# Reshaping a nanobody loop by loop against a thioredoxin domain-containing protein

The target is a thioredoxin domain-containing protein from the PVC group of bacteria; the sequence shown may be one domain of it. The thioredoxin fold is widespread and often linked to thiol-disulfide chemistry. The binder is a nanobody, a single antibody domain that reaches its target mainly through three loops, CDR1 to CDR3. Every structure and every binding outcome described here is a computed prediction, not a measurement.

Target sequence: MSVQKIEFTDANFDAETREGLSVVCFEDPLDRECRKEAAFVEKAANTIAERIKLGNCDIENCPTLAERFRVTSIPTILIIRDGKEVERLTGFRHEKALVKHLKKHVGDDLQDL

Starting binder sequence: QVQLVESGGGLVQAGGSLRLACIASGRTDGIHAMAWFRQAPGKEREFVAAIRLINDKTYYGESVKGRFTISRDNAKNTVYLQMNRLKPEDTAVYFCAANLNRRLVLRFTEAYAFWGQGTQVTVSS

Here is the predicted structure of the unmutated complex.
Amino acid sequence: MSVQKIEFTDANFDAETREGLSVVCFEDPLDRECRKEAAFVEKAANTIAERIKLGNCDIENCPTLAERFRVTSIPTILIIRDGKEVERLTGFRHEKALVKHLKKHVGDDLQDL
Amino acid sequence: QVQLVESGGGLVQAGGSLRLACIASGRTDGIHAMAWFRQAPGKEREFVAAIRLINDKTYYGESVKGRFTISRDNAKNTVYLQMNRLKPEDTAVYFCAANLNRRLVLRFTEAYAFWGQGTQVTVSS
């Protein structure tokens, strides 16, 4: 099952994250380290059995989300299950660490995959 | 070390305009962005505007968007805030701030290592 990729915005965030497992990457797309992290997140999300909504949010274009979640540094990754933040990762993470964090939140019937 | 000195504050009637300046001195080659924040009595500092020095991209707080303009003079290490159509709720001490860490999000005070002492802006009705 492929990752569903979206661009998260202040306007679409609640509707897009209300159901299922979402991974929201707060970043600056012009920053090299953020681009590396985005590549690792996509690779990690592709190893997960559950379909994941994966997307980025350019932090300076999402002021409401930045304030609501108090995202004070980049890169920052929010893991959202059914509209609720269940984990937050600040700073750079490699693929293996990201897989470990994502697997914690996969649905029970998919945990062994 | 970076020193920031604000100027241009004062008393102005509602509907009027004012231009603030912030001069940076010292070790300024590490500055990635400059910003203005404001603080009214009894309130926390509020983000007003920021400018990234590499590309002059600008960012505004929602309450000032369309009325305030941040700009800079490349030659003078100076950042300006042009404040138009001022309202009594714009009354505050305005602080200049400098960001040295591009990983930090510019709308939050945590992004800024150096701060000016502030300049008072008072908007009367």

Residues are numbered sequentially along each chain as shown.

The site on the target mixes two kinds of surface. One is acidic: Asp28, Asp31, Glu33, Glu60 and Glu67. The other is largely nonpolar: Ile59, Pro63, Ala66, Val71 and Ile74, with Thr72 and Ser73 among them. The target's Arg70 adds a positive charge.

The starting binder meets this site mostly with CDR3. Its Arg102 and Arg103 form salt bridges (attractions between opposite charges) with the target's Asp31, and its Arg107 forms one with Glu67. Binder Val105 and Phe108 cover nonpolar surface, while Leu106 hydrogen-bonds to Glu60 through its backbone. From CDR2, binder Arg52 and Tyr59 also reach Glu60.

Each step below tests one or two swaps in the parent sequence, meaning the best design so far. A swap that improves the prediction is carried forward; otherwise the parent stays. Try to guess each outcome before reading on.

## Step 1: Y59H and V105Y

In the parent sequence, binder Tyr59 in CDR2 rests against the target's Glu60. Binder Val105 in CDR3 lies against Ile59, Thr72 and Ser73, and its backbone pairs with that of Thr72.

Computed for Y59H with V105Y: weaker binding to the target. The parent is unchanged. His59 still touches Glu60 and adds a hydrogen bond, and Tyr105 keeps the backbone pairing while trading Ser73 for Ala66. Nearby, though, binder Arg107 loses Glu67 and Leu106 loses its hydrogen bond to Glu60. The bulkier Tyr105 may disturb its neighbors, but the two swaps cannot be separated here.

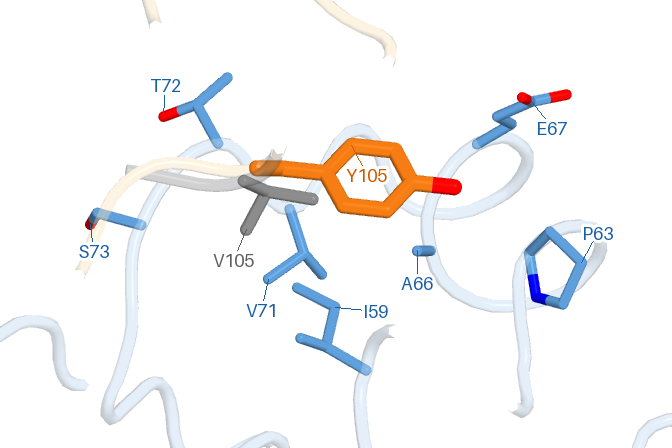
V105Y beside the target's Ile59, Ala66 and Thr72, with the old side chain in gray, the new one in orange and the target's residues in blue. Dashes in these pictures mark polar contacts in a single prediction; the discussion ignores those that don't recur across predictions.

## Step 2: R103I and L106E

Binder Arg103 sits in CDR3, bridging to the target's Asp31, lying along Glu33 and pairing backbone to backbone with Ile74. Binder Leu106 offers its backbone to Glu60.

Binding was evaluated computationally for R103I with L106E, a pair predicted to hurt binding badly. The parent stays. Ile103 keeps only the backbone pairing, and Glu106 has no lasting contact, although binder Lys57 now leans on Glu60. Charge offers a likely reason: the pair removes a positive group facing acids and adds a negative one near Glu60. How much each swap contributes is unknown.

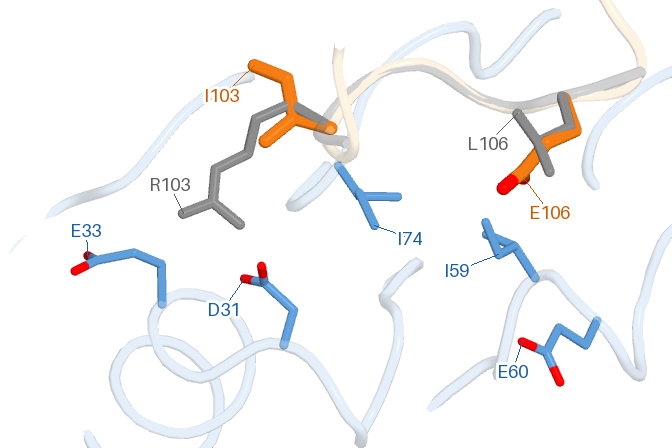
R103I and L106E near the target's Asp31, Glu33, Glu60 and Ile74.

## Step 3: R103K and V105I

The same Arg103, with its hold on the target's Asp31, Glu33 and Ile74, now becomes lysine, keeping its positive charge. Val105, set against Ile59, Thr72 and Ser73, becomes isoleucine, which is slightly larger and still nonpolar.

Change: R103K with V105I. Predicted effect on the binder's hold on the target: much looser. The parent is kept. The model does not settle on a reliable placement for either new residue, so there are no contacts from which to argue a cause. Both swaps look conservative on paper, and this pair alone cannot say which one matters.

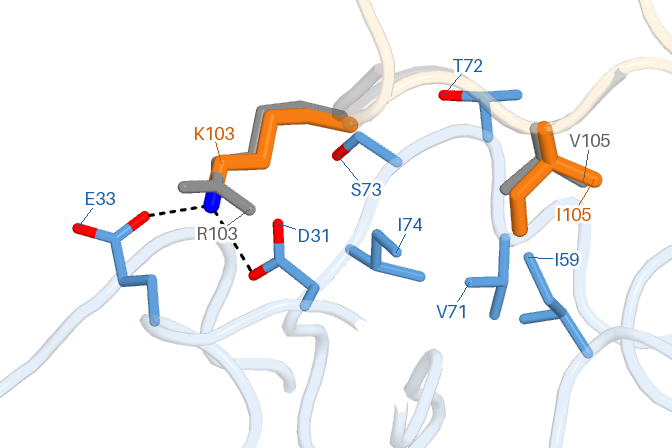
R103K and V105I near the target's Asp31, Glu33, Thr72 and Ile74.

## Step 4: R103K

Here the lysine swap is tried alone. Arg103 starts with the same contacts: a salt bridge to the target's Asp31, contact with Glu33 and backbone pairing with Ile74.

Computed for R103K: tighter binding to the target. This design becomes the parent sequence. Lys103 keeps all of those contacts and adds a salt bridge to Glu33, so its charge probably serves two acids at once. The comparison with step 3 is also instructive: with Lys103 in place, adding V105I is what separates a predicted gain from a large predicted loss.

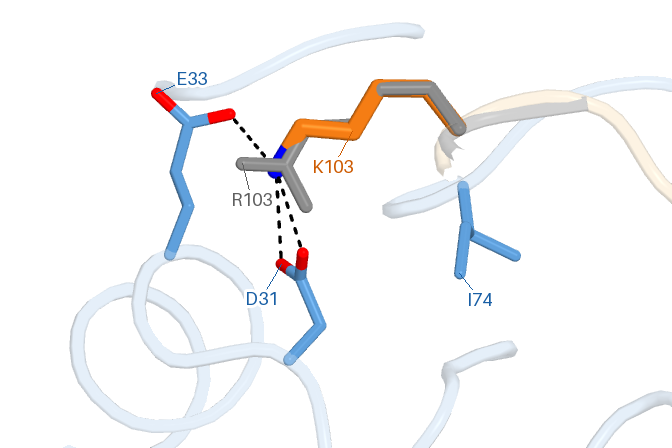
R103K beside the target's Asp31, Glu33 and Ile74.

## Step 5: L106F

In the current parent, binder Leu106 does two things at the target's Glu60: its backbone hydrogen-bonds there, and its side chain rests against the same residue.

Binding was evaluated in the model for L106F, which is predicted to hurt binding severely. The parent carries on unchanged. Phe106 holds no steady contact. Binder Tyr59 gains a hydrogen bond to Glu60, but Lys103, Arg107 and Phe108 each lose part of their contact with the target. The larger aromatic ring probably does not fit where leucine did.

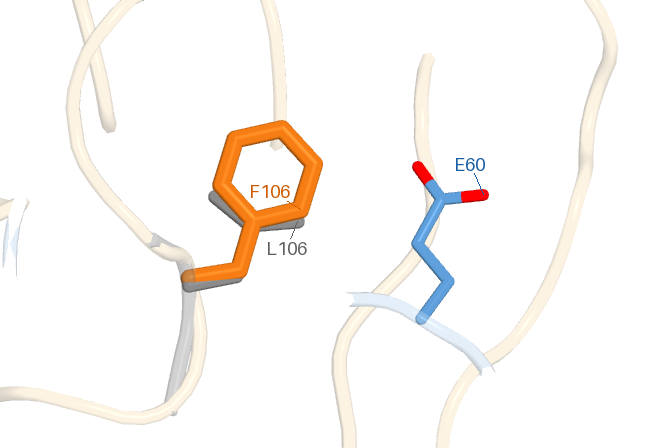
L106F near the target's Glu60.

## Step 6: K103Q and R107S

Binder Lys103 bridges to the target's Asp31 and Glu33. Farther along CDR3, binder Arg107 lies against Pro63 and Glu67 and forms a salt bridge with Glu67. Both swaps put a neutral polar residue where a positive one stood.

Change: K103Q with R107S. Predicted effect on the binder's hold on the target: far looser. The parent remains. Neither new residue has a dependable modelled position, so lost contacts cannot be listed. Removing two positive charges from an acidic site is a plausible cause, though the swaps were not tested apart.

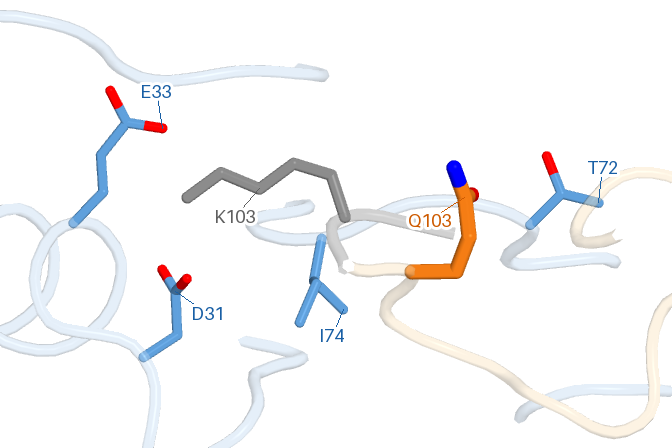
K103Q laid onto the earlier design's pose, near the target's Asp31, Glu33 and Ile74.

## Step 7: R102P

Binder Arg102, next to Lys103 in CDR3, forms a salt bridge with the target's Asp28 in the current parent. Proline has no charge to replace it.

Computed for R102P: tighter binding to the target. The swap joins the parent sequence. Pro102 merely grazes Ile74, while binder Val105 now also reaches Val71. That small nonpolar gain may help, but the contacts do not really explain why losing a salt bridge should pay off.

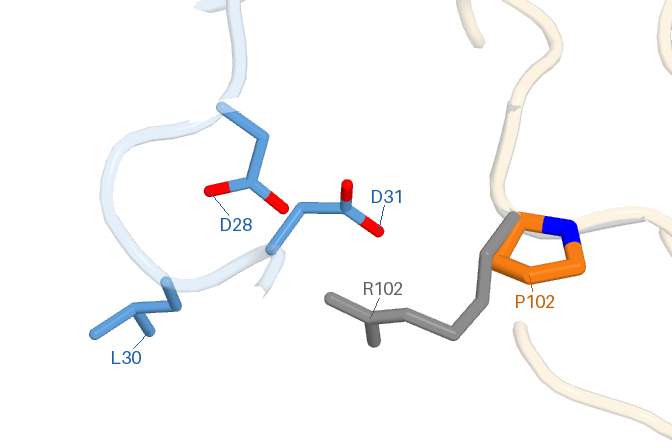
R102P near the target's Asp28, Leu30 and Asp31.

## Step 8: Y59R and L104R

Binder Tyr59 still rests against the target's Glu60. Binder Leu104, in CDR3, has only marginal contact with Glu60, Thr72 and Ser73.

Binding was evaluated by computation for Y59R with L104R, and the pair is predicted to hurt binding strongly. The parent is retained. Arg59 does form a salt bridge with Glu60, and Arg104 stays marginal. Meanwhile binder Leu106 loses both its contacts with Glu60, and Arg107 loses some of its contact with Glu67. The new charge pairing evidently does not make up for the rest, but the share owed to each swap is unresolved.

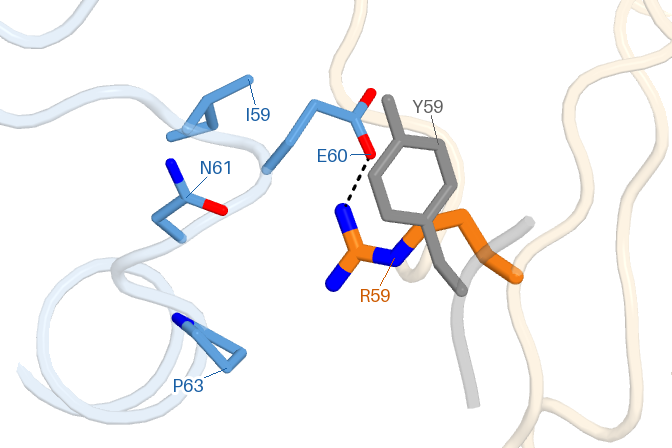
Y59R near the target's Glu60, Asn61 and Pro63.

## Step 9: R107L

Binder Arg107 lies along the target's Pro63 and Glu67 and bridges to Glu67. Leucine keeps a nonpolar side chain but drops the charge.

Change: R107L. Predicted effect on the binder's hold on the target: much looser. The parent does not change. Leu107 still covers Pro63 but loses Glu67 altogether. Binder Leu106 also lets go of Glu60, even as Lys57 and Tyr59 gain contacts there. The missing positive charge opposite Glu67 is the likeliest cause.

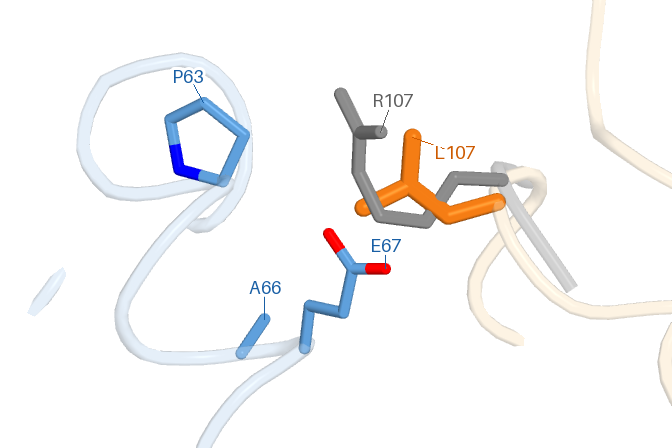
R107L beside the target's Pro63, Ala66 and Glu67.

## Step 10: R52K and K57A

These swaps fall in CDR2. Binder Arg52 forms salt bridges with the target's Asp28 and Glu60, and binder Lys57 only skims Asn61.

Computed for R52K with K57A: tighter binding to the target. Both swaps enter the parent sequence. Lys52 keeps its bridge to Asp28 but gives up Glu60, and Ala57 has no steady contact. On contacts alone this looks like a loss, so they do not explain the gain, nor do they show which swap brings it.

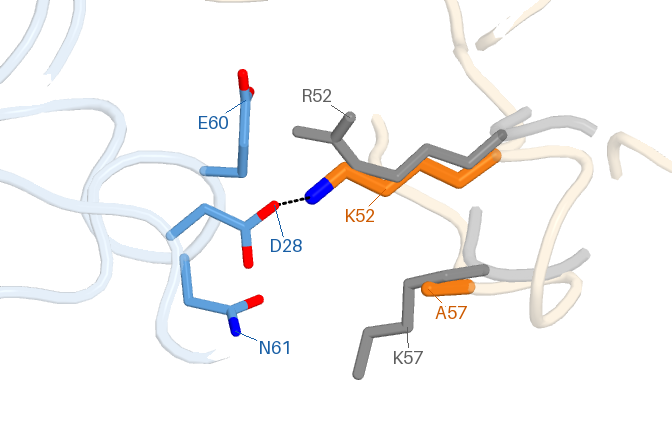
R52K and K57A near the target's Asp28, Glu60 and Asn61.

## Step 11: F108M

Binder Phe108, in CDR3, spreads over the target's Ala66, Glu67, Arg70, Val71 and Thr72. Methionine is also nonpolar, but flexible and not aromatic.

Binding was evaluated in silico for F108M, which is predicted to hurt binding greatly. The parent holds. Met108 keeps most of those neighbors but loses Val71, and binder Arg107 loses its contacts with Glu67. The aromatic ring probably covers this patch better than a slim, flexible chain.

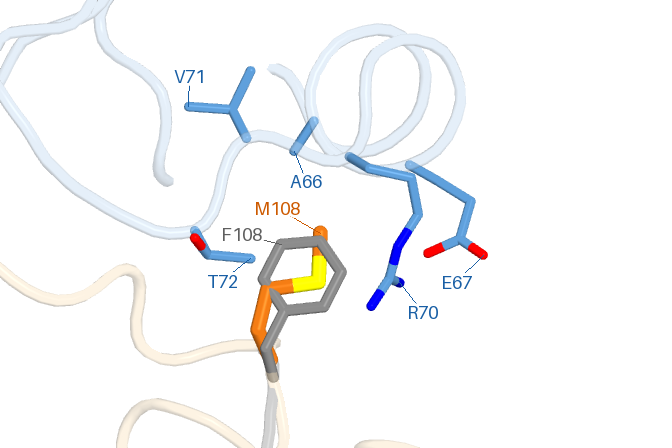
F108M over the target's Ala66, Glu67, Arg70 and Val71.

## Step 12: Y59H and L104F

Histidine returns at position 59, where binder Tyr59 rests against the target's Glu60. This time its partner is a swap at Leu104, whose contact with Glu60, Thr72 and Ser73 is slight.

Change: Y59H with L104F. Predicted effect on the binder's hold on the target: far looser. The parent stays in place. His59 again touches and hydrogen-bonds to Glu60, and Phe104 now lies against Ser73. However, binder Leu106 loses both of its contacts with Glu60. The larger Phe104 may crowd the loop, but His59 could be at fault too.

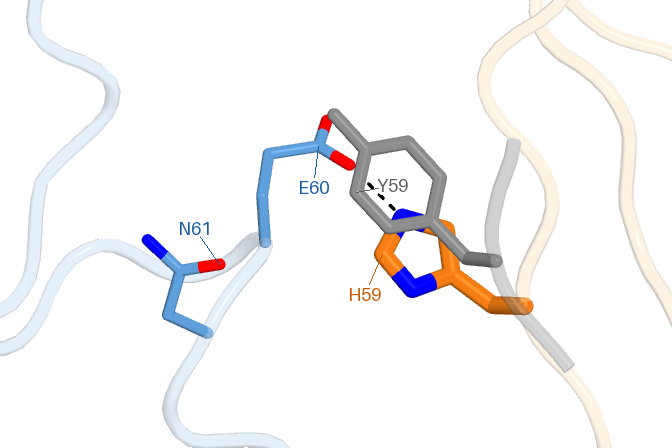
Y59H near the target's Glu60 and Asn61.

## Step 13: R107K

Binder Arg107, in contact with the target's Pro63 and Glu67, is exchanged for the other long, positively charged residue.

Computed for R107K: much weaker binding to the target. The parent is not replaced. Lys107 keeps the salt bridge to Glu67 and hydrogen-bonds to the backbone of Pro63, but no longer lies against either residue. Binder Lys103, Val105 and Leu106 each lose a contact as well. Charge alone therefore seems insufficient here; arginine's broader head group probably covers more surface.

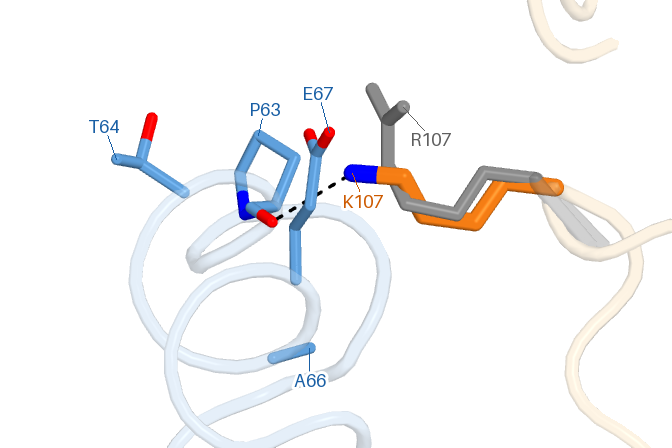
R107K beside the target's Pro63, Thr64 and Glu67.

## Step 14: G30S

Binder Gly30 lies in CDR1 and has no steady contact with the target. Serine adds a small polar side chain.

Binding was evaluated computationally for G30S, which is predicted neither to help nor to hurt. The parent is left as it is. Ser30 makes no steady contact either, which fits a position away from the interface.

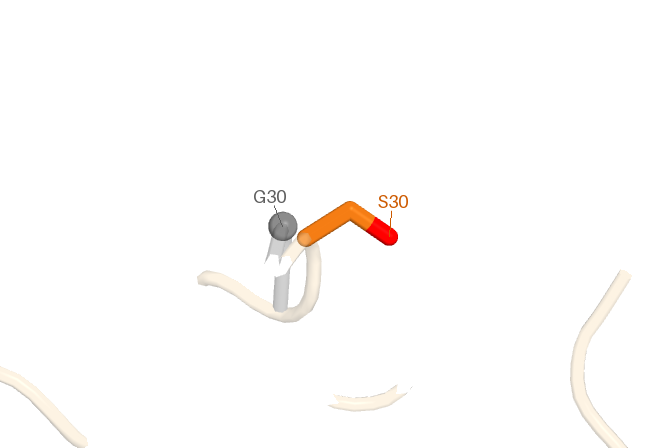
G30S in CDR1, with no target residue close enough to be drawn.

## Step 15: Y59T

Position 59 is now tested alone. Binder Tyr59 rests against the target's Glu60; threonine is smaller and has no ring.

Change: Y59T. Predicted effect on the binder's hold on the target: much looser. The parent survives intact. Thr59 has only a glancing contact with Glu60. Binder Leu106 loses its hold on Glu60, and Arg107 some of its contact with Glu67. Threonine is probably too small to fill the tyrosine's place.

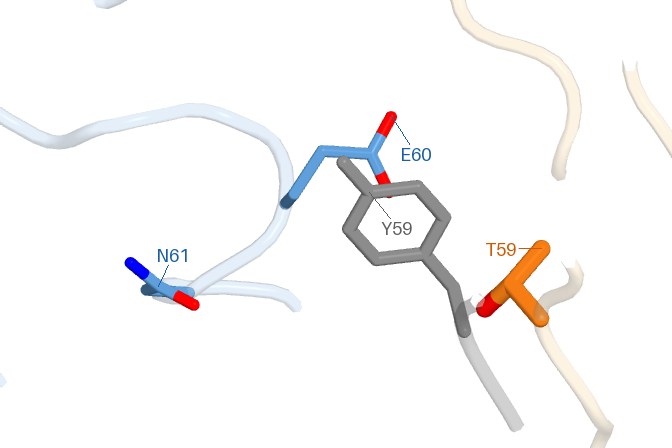
Y59T near the target's Glu60 and Asn61.

## Step 16: P102F and K103G

Binder Pro102 just grazes the target's Ile74. Its neighbor Lys103 bridges to Asp31 and Glu33 and pairs with Ile74 through the backbone.

Computed for P102F with K103G: weaker binding to the target. The parent keeps its place. Phe102 finds no steady contact, and Gly103 retains only the backbone pairing. Losing the lysine's charge opposite two acids is a reasonable explanation, though Phe102 may contribute.

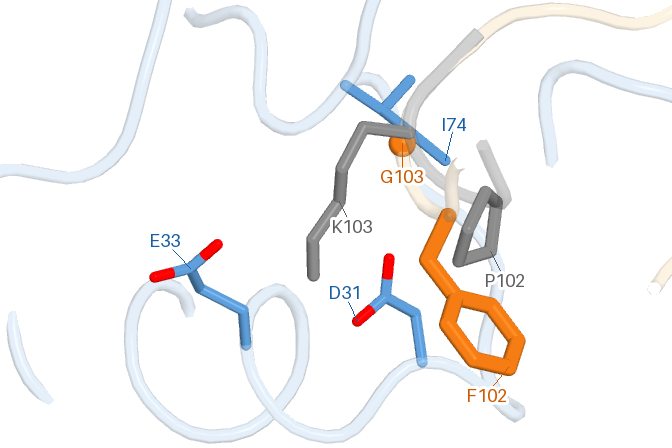
P102F and K103G near the target's Asp31, Glu33 and Ile74.

## Step 17: K52H and R107K

Binder Lys52 in CDR2 bridges to the target's Asp28, while binder Arg107 holds Pro63 and Glu67.

Binding was evaluated in the model for K52H with R107K, a pair predicted to hurt binding heavily. The parent is still the reference. His52 has no steady contact, and Lys107 repeats its step 13 contacts. Since R107K alone already brings a large predicted loss, this result says little about His52.

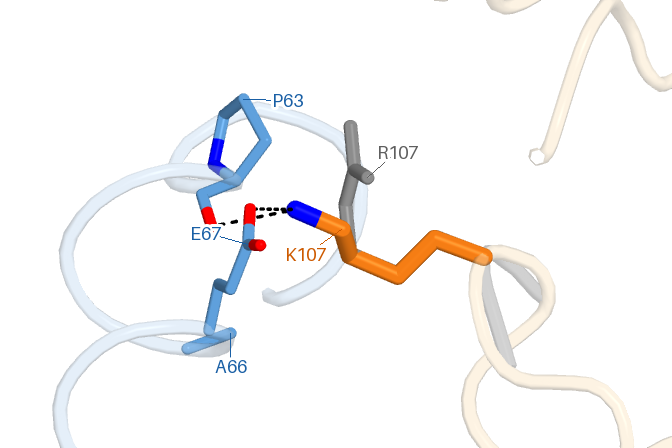
R107K beside the target's Pro63, Ala66 and Glu67.

## Step 18: Y59S and L106F

Both parent residues meet the target's Glu60: binder Tyr59 through its side chain, binder Leu106 through side chain and backbone.

Change: Y59S with L106F. Predicted effect on the binder's hold on the target: far looser. The parent sequence stands. Ser59 makes no steady contact, and Phe106 only brushes Glu60. A small residue in one place and a bulky one in the other probably leave Glu60 poorly covered, in line with the separate tests of Y59T and L106F.

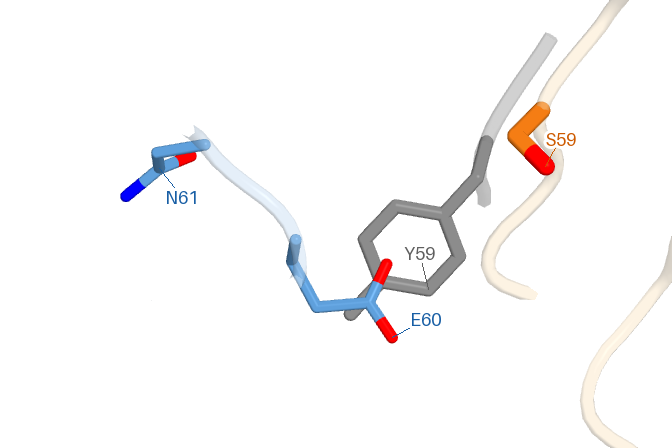
Y59S near the target's Glu60 and Asn61.

## The design that remains

The overall best is the parent left standing after step 10. It carries R52K, K57A, R102P and R103K, and is predicted to bind far better than the starting design. Whether it binds in reality is unknown.

Final binder sequence: QVQLVESGGGLVQAGGSLRLACIASGRTDGIHAMAWFRQAPGKEREFVAAIKLINDATYYGESVKGRFTISRDNAKNTVYLQMNRLKPEDTAVYFCAANLNPKLVLRFTEAYAFWGQGTQVTVSS

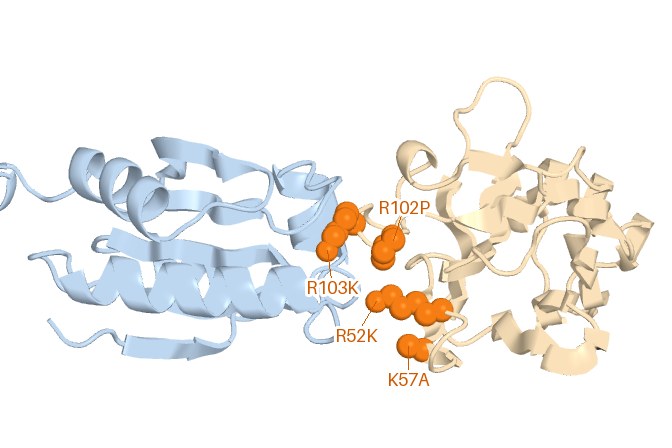
The whole final complex, with the target in pale blue, the binder in pale orange and the side chains that differ from the start as orange spheres.

## What this target wants from a binder

The predictions favor a CDR3 that alternates positive charge with well-fitted nonpolar contact.

At position 103, they favor lysine, which reaches the target's Asp31 and Glu33. Every uncharged replacement came with a predicted loss, though always alongside another swap. At 107, they favor arginine specifically: leucine lacks the charge for Glu67, and lysine keeps it yet still falls far short.

Position 108 calls for phenylalanine over the patch from Ala66 to Thr72. Position 106 suits leucine; phenylalanine fares badly even alone, and glutamate was tried only in a losing pair. At 105, valine is the safest choice. Isoleucine appears harmful beside Lys103, while the evidence on tyrosine is clouded by its partner.

In CDR2, position 59 favors tyrosine against Glu60. Threonine alone is costly, and histidine, arginine and serine appeared only in losing pairs. Lysine at 52 and alanine at 57 are favored together, with their separate effects unknown.

Not every charge helps: proline at 102 is preferred to arginine, for reasons the contacts leave open. The things to avoid are uncharged residues opposite the acids, added bulk at 105 or 106, and the assumption that a new salt bridge or hydrogen bond will make up for contacts lost nearby.